# An antibody Fv against a DUF1292 domain-containing protein

The surface covered by this antibody Fv combined a helix near the C-terminus, neighbouring strands and the N-terminal loop of a DUF1292 domain-containing protein from Bacillota. It presented hydrophobic side chains among polar and charged ones.

Target sequence: MDDKFKVVDENNLEHDAEVITAFTYKNKDYLVYSVDSDEENSNILVSRLVKDGEGYDIIEDIEDNDERQEVQNAVKEILSSIE

Starting Fv: VH: QVQLQETGGGLVQPGASMKLSCKASGFLYRYYFIYWVRQRPGQGLEWVAWILIARDSADYNDKVKGRATITRDTSSNTAYLQMSSLTSEDTAVYYCARLLIVKHYWGQGTTVTVSS VL: DIVLTQTPLTLPVSPGQRATISCRASQSNGGSDFNFLQWYQQKPGQPPKLLVYWASNLQSGVPARFSGSGSGTDFTLTIHPVEPEDFATYFCQQSSSRTQTFGGGTKLEIK

Predicted starting complex, target first:
């Protein structure tokens, strides 16, 4: 996966995304990335990092509420180490 | 399989410099925080530095700031810790590690001995 | 930087007994809502092994006789019952600030 990539929202609008970091939690891989960042603003998202049928890295939404909350706790730890 | 391996330890004289290597395999190295942690003989663990290659970001413990630099070779998944002006206080086993989040991975360590 | 103070420095116990190890954090950075505090086990000549993360979560593959508790500035690792393979040095570690720090260690010794 490239450091800079595009994501599409539910209205089919493209957004610029940039990789921040990856991590493993409970045997699943996750990607932390920023969307539509500028010098003053950054939207930080986390998605599951998986392989598609051809072996390329892709991201998937985290659908389980408990998983999402635990993963967001991990993101807080990561961000506190940066700042 | 995630693996980390340190090299570059040995005997050095006070005032000299060293360059330690951390080679990683089994993961997207430039996306993960990599930490350097050291342990003096018979003592506890001390954080030295971290690097996050994808953001070109690094930080250092105040005790080594100004004389420590992390550099990298992205083609070989290797990070380097360079330290200058070594003293006996820098004698330790140096580990590289992936420490943030649940799956922590440690290398086996490389020993640096600073003696006059 | 957050200073972690472990007590005791040396803890003699017999197999089958309960061991309790304490870690206190300084207040220099203020508390975190999630208490990112870890416990490690280290045997001579080996790198540390993670036992507990985020104060109370047991790492996969770690026996249930290990448990962590605490919040804010006071944290505890409990081993009950102590087994012969548990004689080792134990460290707490925090990741709640940009600088990560470790406790000074507690050596669990056979009594």
């Amino acid at each position: 996966m490239d450091d800079k990539f595009k994501v599409v929202d539910e209205n089919n609008l493209e957004h610029d995304a940039e990789v921040i970091t990856a991590f493993t939690y409970k045997n699943k891989d996750y990607l932390v990335y920023s969307v539509d960042s500028d010098e003053e603003n950054s939207n930080i998202l986390v998605s599951r990092l998986v392989k598609d049928g051809e072996g390329y890295d892709i991201i998937e939404d985290i659908e389980d509420n408990d998983e999402r909350q635990e993963v967001q706790n991990a993101v807080k730890e990561i961000l506190s180490s940066i700042e | 399989q995630v693996q980390l391996q340190e090299t570059g330890g040995g005997l050095v004289q006070p005032g000299a410099s060293m360059k330690l290597s951390c080679k990683a395999s089994g993961f997207l190295y430039r996306y993960y925080f990599i930490y350097w942690v050291r342990q003096r003989p018979g003592q506890g663990l001390e954080w030295v530095a971290w690097i996050l290659i994808a953001r070109d970001s690094a930080d250092y413990n105040d005790k080594v700031k100004g004389r420590a630099t992390i550099t990298r070779d992205t083609s070989s998944n290797t990070a380097y810790l360079q330290m200058s002006s070594l003293t006996s206080e820098d004698t330790a086993v140096y580990y590289c590690a992936r420490l943030l989040i649940v799956k922590h991975y440690w290398g086996q360590g490389t020993t640096v001995t600073v003696s006059s | 930087d957050i200073v972690l103070t472990q007590t005791p420095l040396t803890l003699p116990v017999s197999p089958g007994q309960r061991a309790t190890i304490s870690c206190r954090a300084s207040q220099s950075n203020g508390g975190s809502d999630f208490n990112f505090l870890q416990w490690y086990q280290q045997k001579p000549g080996q790198p540390p092994k993670l036992l507990v993360y985020w104060a109370s979560n047991l790492q996969s593959g770690v026996p249930a006789r290990f448990s962590g508790s605490g919040s804010g500035t006071d944290f505890t690792l409990t081993i009950h019952p102590v087994e012969p393979e548990d004689f080792a040095t134990y460290f707490c570690q925090q990741s709640s600030s940009r600088t990560q720090t470790f406790g000074g260690g507690t050596k669990l010794e056979i009594k």

Numbering ran sequentially along each chain, not by an antibody convention. All structures and changes in binding were computed, and none was checked by experiment.

In the starting design, which served as the first lead, heavy-chain Tyr31 and Tyr32 lay along the target strand around Ala22. Heavy-chain Ile101 sat between that strand and the helix, while the light chain covered target Asn73 to Ser80.

## Trial 1

Heavy-chain Arg30 to Asn and Ile101 to His, with light-chain Phe36 to Tyr, reduced predicted binding. Arg30 had formed a salt bridge with target Asp3, Ile101 had rested against target Phe23, Ala74 and Ile78, and Phe36 had covered the helix. The variant could not be placed reliably, so a cost from lost charge pairing or a polar ring in a hydrophobic site remained conjecture.

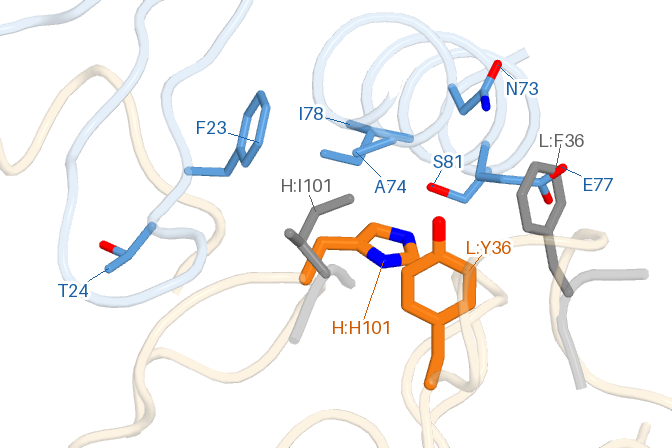
Heavy-chain Ile101 to His and light-chain Phe36 to Tyr, old side chains gray and new ones orange, near target Phe23, Asn73 and Glu77 in blue. Only one of the repeated predictions is pictured each time, with dashes for its possible hydrogen bonds; the text counts only contacts that most of the models share.

## Trial 2

Light-chain Phe34 to Val and Ser97 to Leu reduced predicted binding. Phe34 had leaned on target Asn73, whereas Ser97 had only grazed target Ser80 and Ser81. Valine may have been too short to reach the helix, but no dependable structure showed this.

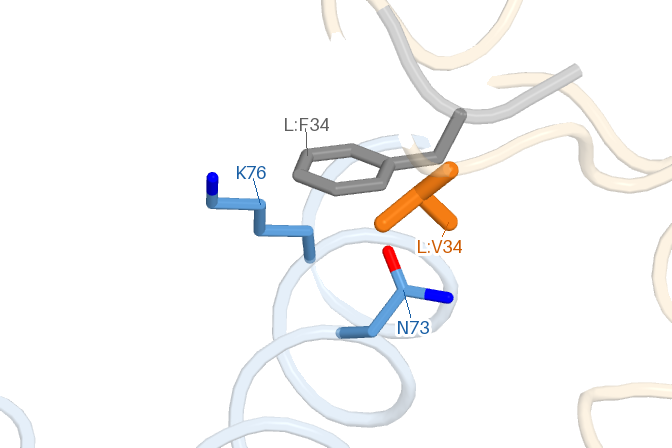
Light-chain Phe34 to Val, overlaid on the earlier pose beside target Asn73 and Lys76.

## Trial 3

Heavy-chain Ile101 to Pro improved predicted binding, and this variant became the current lead. In CDR-H3, proline kept isoleucine's packing on target Phe23 and Ala74 but not on Tyr25, Glu77 or Ile78. Light-chain Tyr53 gained a hydrogen bond to target Tyr25, while light-chain Arg98 lost its backbone bond to target Ser80. Contacts alone did not explain the gain; proline may have stiffened the loop in a suitable shape.

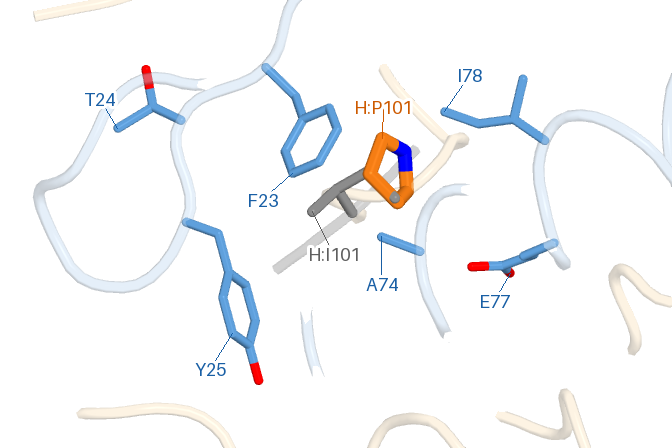
Heavy-chain Ile101 to Pro among target Phe23, Tyr25, Ala74 and Ile78.

## Trial 4

With heavy-chain Tyr31 to Phe and Pro101 to Met, plus light-chain Ser97 to Arg, predicted binding was sharply reduced. Tyr31 had hydrogen-bonded to target Asp3 and the Met1 backbone, which phenylalanine's side chain cannot do. Methionine removed the proline constraint, and arginine added charge near the helix end. The modelled arrangement was too uncertain to show which mattered.

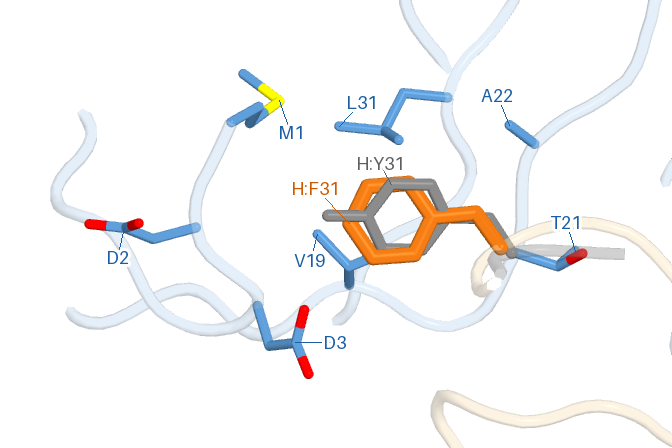
Heavy-chain Tyr31 to Phe near target Met1, Asp3, Val19 and Ala22.

## Trial 5

Light-chain Phe36 to His and Tyr53 to Phe reduced predicted binding. His36 added hydrogen bonds to target Asn73, but the framework residue Phe53, lacking a hydroxyl, kept only its packing on target Tyr25. Heavy-chain Arg55 also lost a salt bridge with target Glu18. These losses may have outweighed the gains.

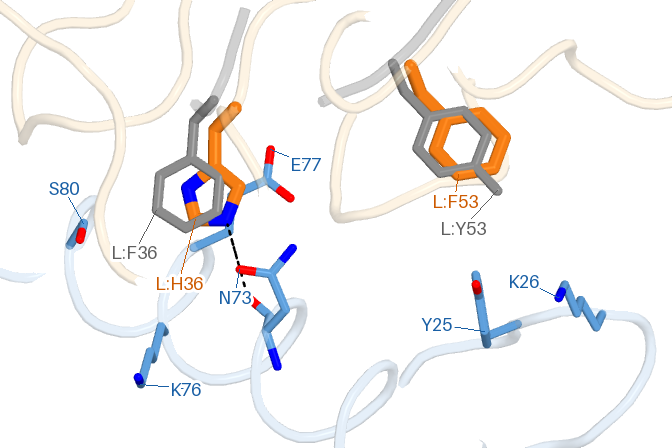
Light-chain Phe36 to His and Tyr53 to Phe with target Tyr25, Asn73 and Glu77.

## Trial 6

A single replacement, light-chain Ser95 to Thr, reduced predicted binding. Threonine preserved the hydrogen bond and packing with target Glu77 and added a backbone bond to target Ser80. The contacts therefore did not account for the result, though the extra methyl group may have fitted poorly in CDR-L3.

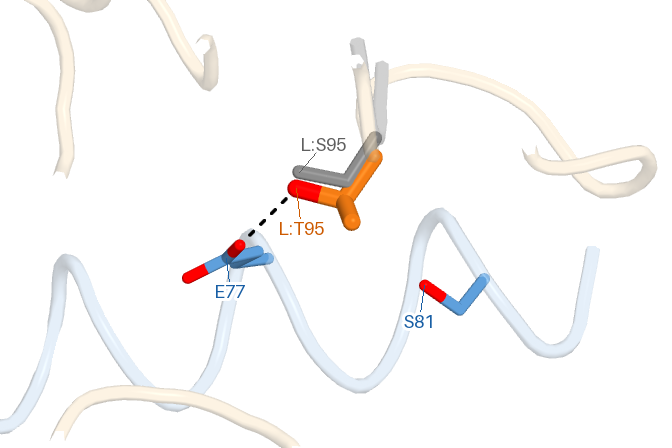
Light-chain Ser95 to Thr beside target Glu77 and Ser81.

## Trial 7

Light-chain Phe34 to Arg and Phe36 to Tyr greatly reduced predicted binding. Both CDR-L1 rings had lain against target Lys76. Arginine might have been repelled by that lysine, although the variant had no trustworthy pose.

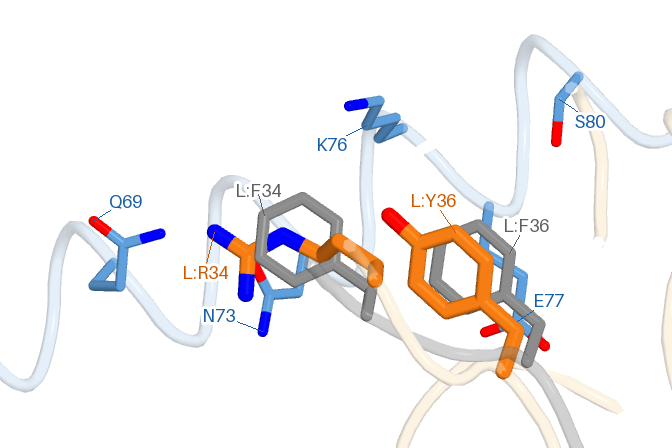
Light-chain Phe34 to Arg and Phe36 to Tyr, overlaid on the earlier pose near target Asn73, Lys76 and Glu77.

## Trial 8

After light-chain Ser32 to Ala and Phe36 to Tyr, predicted binding was reduced. Ala32 lost a marginal contact with target Lys76, and Tyr36 packed as phenylalanine had, without a new hydrogen bond. Hydrogen bonds from heavy-chain Tyr31 to target Asp3 and light-chain Tyr53 to target Tyr25 disappeared, possibly contributing.

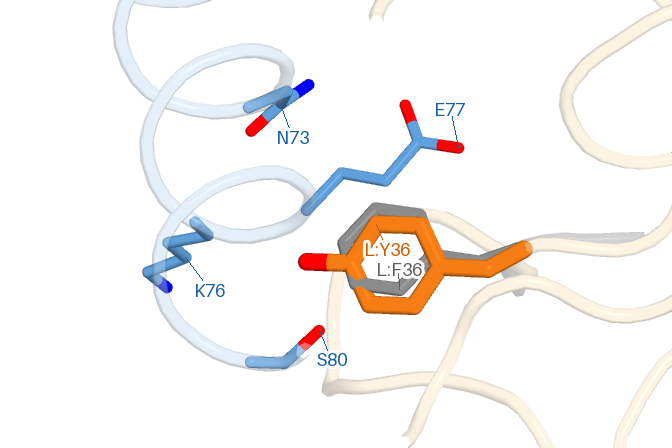
Light-chain Phe36 to Tyr against target Asn73, Lys76 and Glu77.

## Trial 9

Heavy-chain Tyr32 to Arg and Trp50 to Asn reduced predicted binding. The Fv adopted a different pose, in which Arg32 formed a salt bridge with target Glu18 instead of covering target Ala22 and Phe23. Asn50 lost tryptophan's faint contact with target Ile82. The new charge pair apparently did not compensate for the original fit.

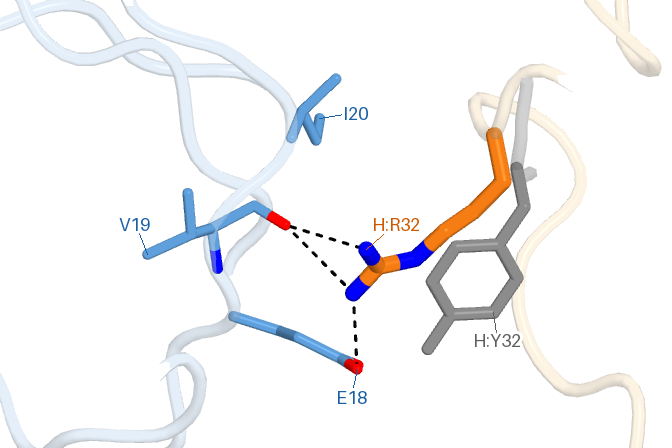
Heavy-chain Tyr32 to Arg near target Glu18, Val19 and Ile20, with the old binder overlaid on the new pose.

## Trial 10

Heavy-chain Leu100 to Asp with light-chain Phe36 to Tyr improved predicted binding, and both joined Pro101 in the current lead. Leucine had touched target Glu77 and Ile78; aspartate instead met target Phe23 and hydrogen-bonded to the Thr24 backbone. Unlike in trial 8, Tyr36 bonded to the backbone of target Asn73, although light-chain Tyr53 left target Tyr25. The value of Tyr36 may thus have depended on its surroundings, but neither replacement was tested alone.

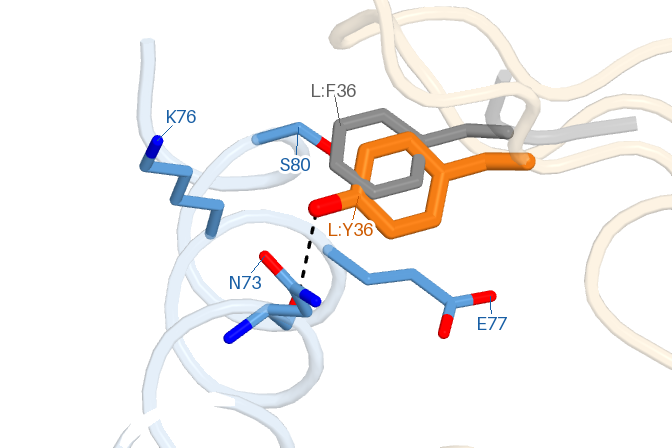
Light-chain Phe36 to Tyr with target Asn73, Lys76, Glu77 and Ser80.

## Trial 11

Light-chain Arg98 to Lys left predicted binding essentially unchanged and was not retained. Packing on target Glu83 disappeared, but the bond between this residue's backbone and that of target Ser80 survived, suggesting that the side-chain contact mattered little.

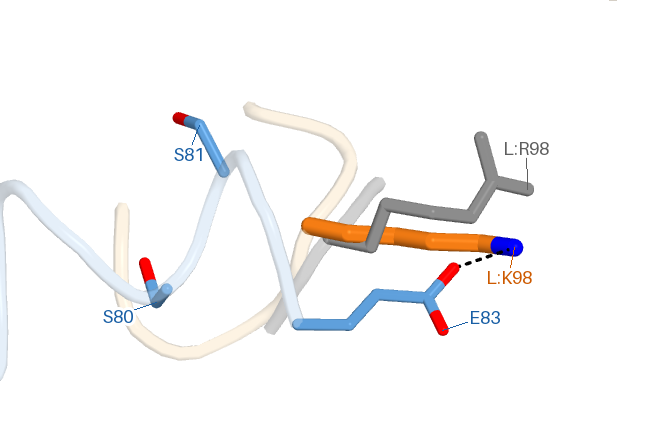
Light-chain Arg98 to Lys near target Ser80, Ser81 and Glu83.

## Trial 12

Heavy-chain Phe33 to Ala and light-chain Thr99 to Ala gave improved predicted binding and were carried forward. Ala33 gave up the ring's packing on target Thr21, Ile78, Ser81 and Ile82 for a backbone hydrogen bond to Thr21. Nearby, heavy-chain Tyr31 exchanged its bond to target Asp3 for one to Asp57 and reached target Leu31. Removing bulk may have let CDR-H1 resettle. Light-chain position 99 made no lasting contact either way, but an indirect contribution remained possible.

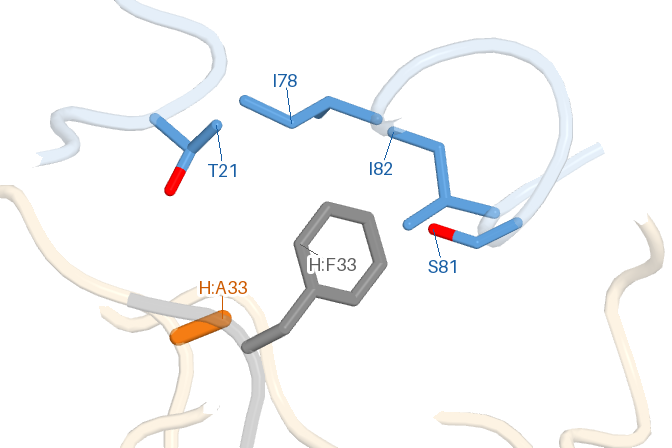
Heavy-chain Phe33 to Ala facing target Thr21, Ile78, Ser81 and Ile82.

## Trial 13

Heavy-chain Ala33 to Pro and light-chain Gln100 to Arg reduced predicted binding. Arg100 gained hydrogen bonds to target Glu77 and Ser80, where glutamine had only brushed target Ser81. However, Pro33, which has no backbone NH, touched target Ile78 but lost the Thr21 bond, and heavy-chain Tyr31 returned from target Asp57 to Asp3. Undoing the CDR-H1 arrangement plausibly cost more than arginine supplied.

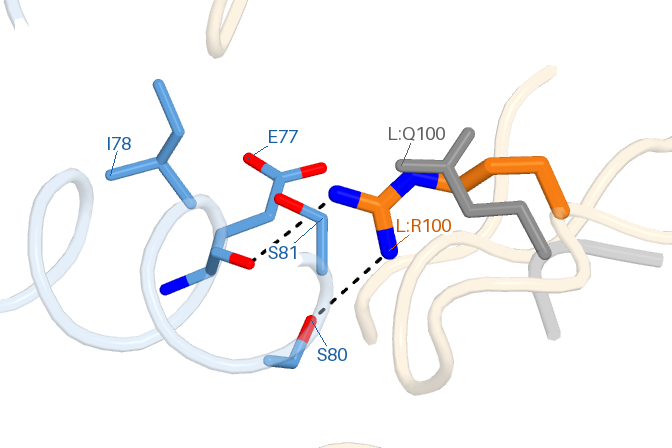
Light-chain Gln100 to Arg beside target Glu77, Ser80 and Ser81.

## Trial 14

With heavy-chain Lys103 to Glu and light-chain Gly31 to Asp and Phe34 to Tyr, predicted binding improved, and all three entered the current lead. Neither Lys103 nor Gly31 had engaged the target consistently; now Glu103 touched target Thr24 and Asp31 formed a salt bridge with target Lys76. The ring at position 34 shifted from that lysine to target Asn73. Better charge pairing was a plausible explanation, though the individual effects were not separated.

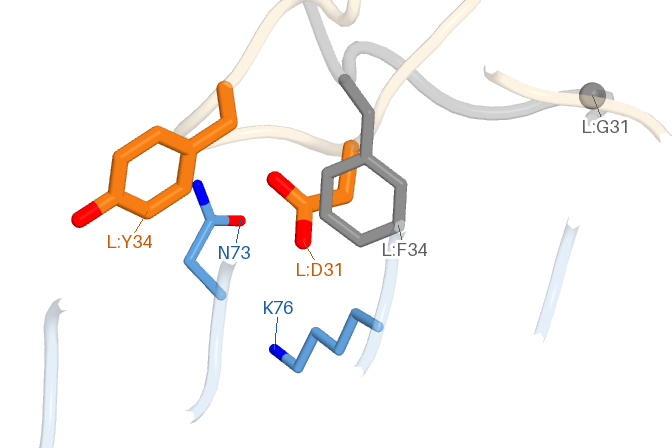
Light-chain Phe34 to Tyr and Gly31 to Asp near target Asn73 and Lys76, with the old binder overlaid on the new pose.

## Trial 15

Heavy-chain Tyr35 to Asn and Asp100 to Asn, together with light-chain Tyr36 to His, strongly reduced predicted binding. Asn100 abandoned target Phe23 and the Thr24 backbone for target Ser81, and Asn35 lost a slight contact with that serine. His36 still bonded to the side chain of target Asn73, but no longer to its backbone. Losing backbone anchors on both strand and helix may have explained the drop.

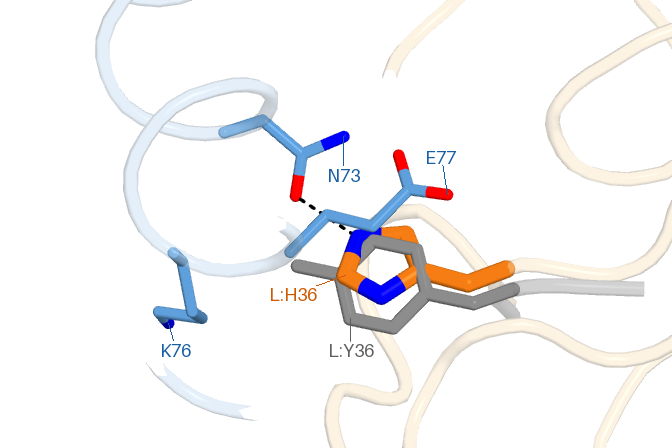
Light-chain Tyr36 to His against target Asn73, Lys76 and Glu77.

## The resulting design

The best design came from trial 14, with predicted binding greatly improved over the start. It carried heavy-chain Ala33, Asp100, Pro101 and Glu103, and light-chain Asp31, Tyr34, Tyr36 and Ala99.

Final Fv: VH: QVQLQETGGGLVQPGASMKLSCKASGFLYRYYAIYWVRQRPGQGLEWVAWILIARDSADYNDKVKGRATITRDTSSNTAYLQMSSLTSEDTAVYYCARLDPVEHYWGQGTTVTVSS VL: DIVLTQTPLTLPVSPGQRATISCRASQSNGDSDYNYLQWYQQKPGQPPKLLVYWASNLQSGVPARFSGSGSGTDFTLTIHPVEPEDFATYFCQQSSSRAQTFGGGTKLEIK

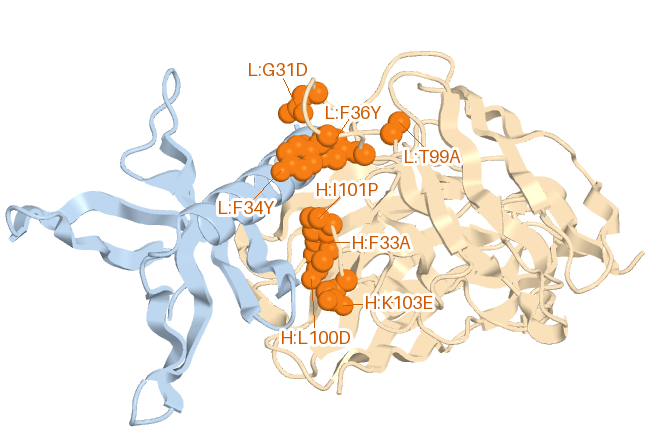
The final complex, with the target pale blue, the binder pale orange and side chains that differ from the start as orange spheres.

## What the predictions favored

On the target's strands, the predictions favored heavy-chain tyrosines at 31 and 32, which combined packing with hydrogen bonds, and a small residue with a backbone NH at 33. Heavy-chain Arg55 paired with target Glu18, and heavy-chain Asp100 held the target Thr24 backbone. Heavy-chain Pro101, between strand and helix, was the only improvement demonstrated in isolation.

Along the helix, they favored light-chain aromatic rings at 34 and 36 against target Asn73, and an acidic light-chain residue at 31 opposite target Lys76. Light-chain Trp54 and the small Ser95 supplied hydrogen bonds to target Glu77.

The predictions disfavored threonine at light-chain 95. Less certainly, because these came in combinations, they disfavored nonaromatic residues at light-chain 34, histidine at light-chain 36, proline at heavy-chain 33, and histidine or methionine at heavy-chain 101. Additional contacts did not by themselves ensure better predicted binding, especially when existing backbone hydrogen bonds were lost.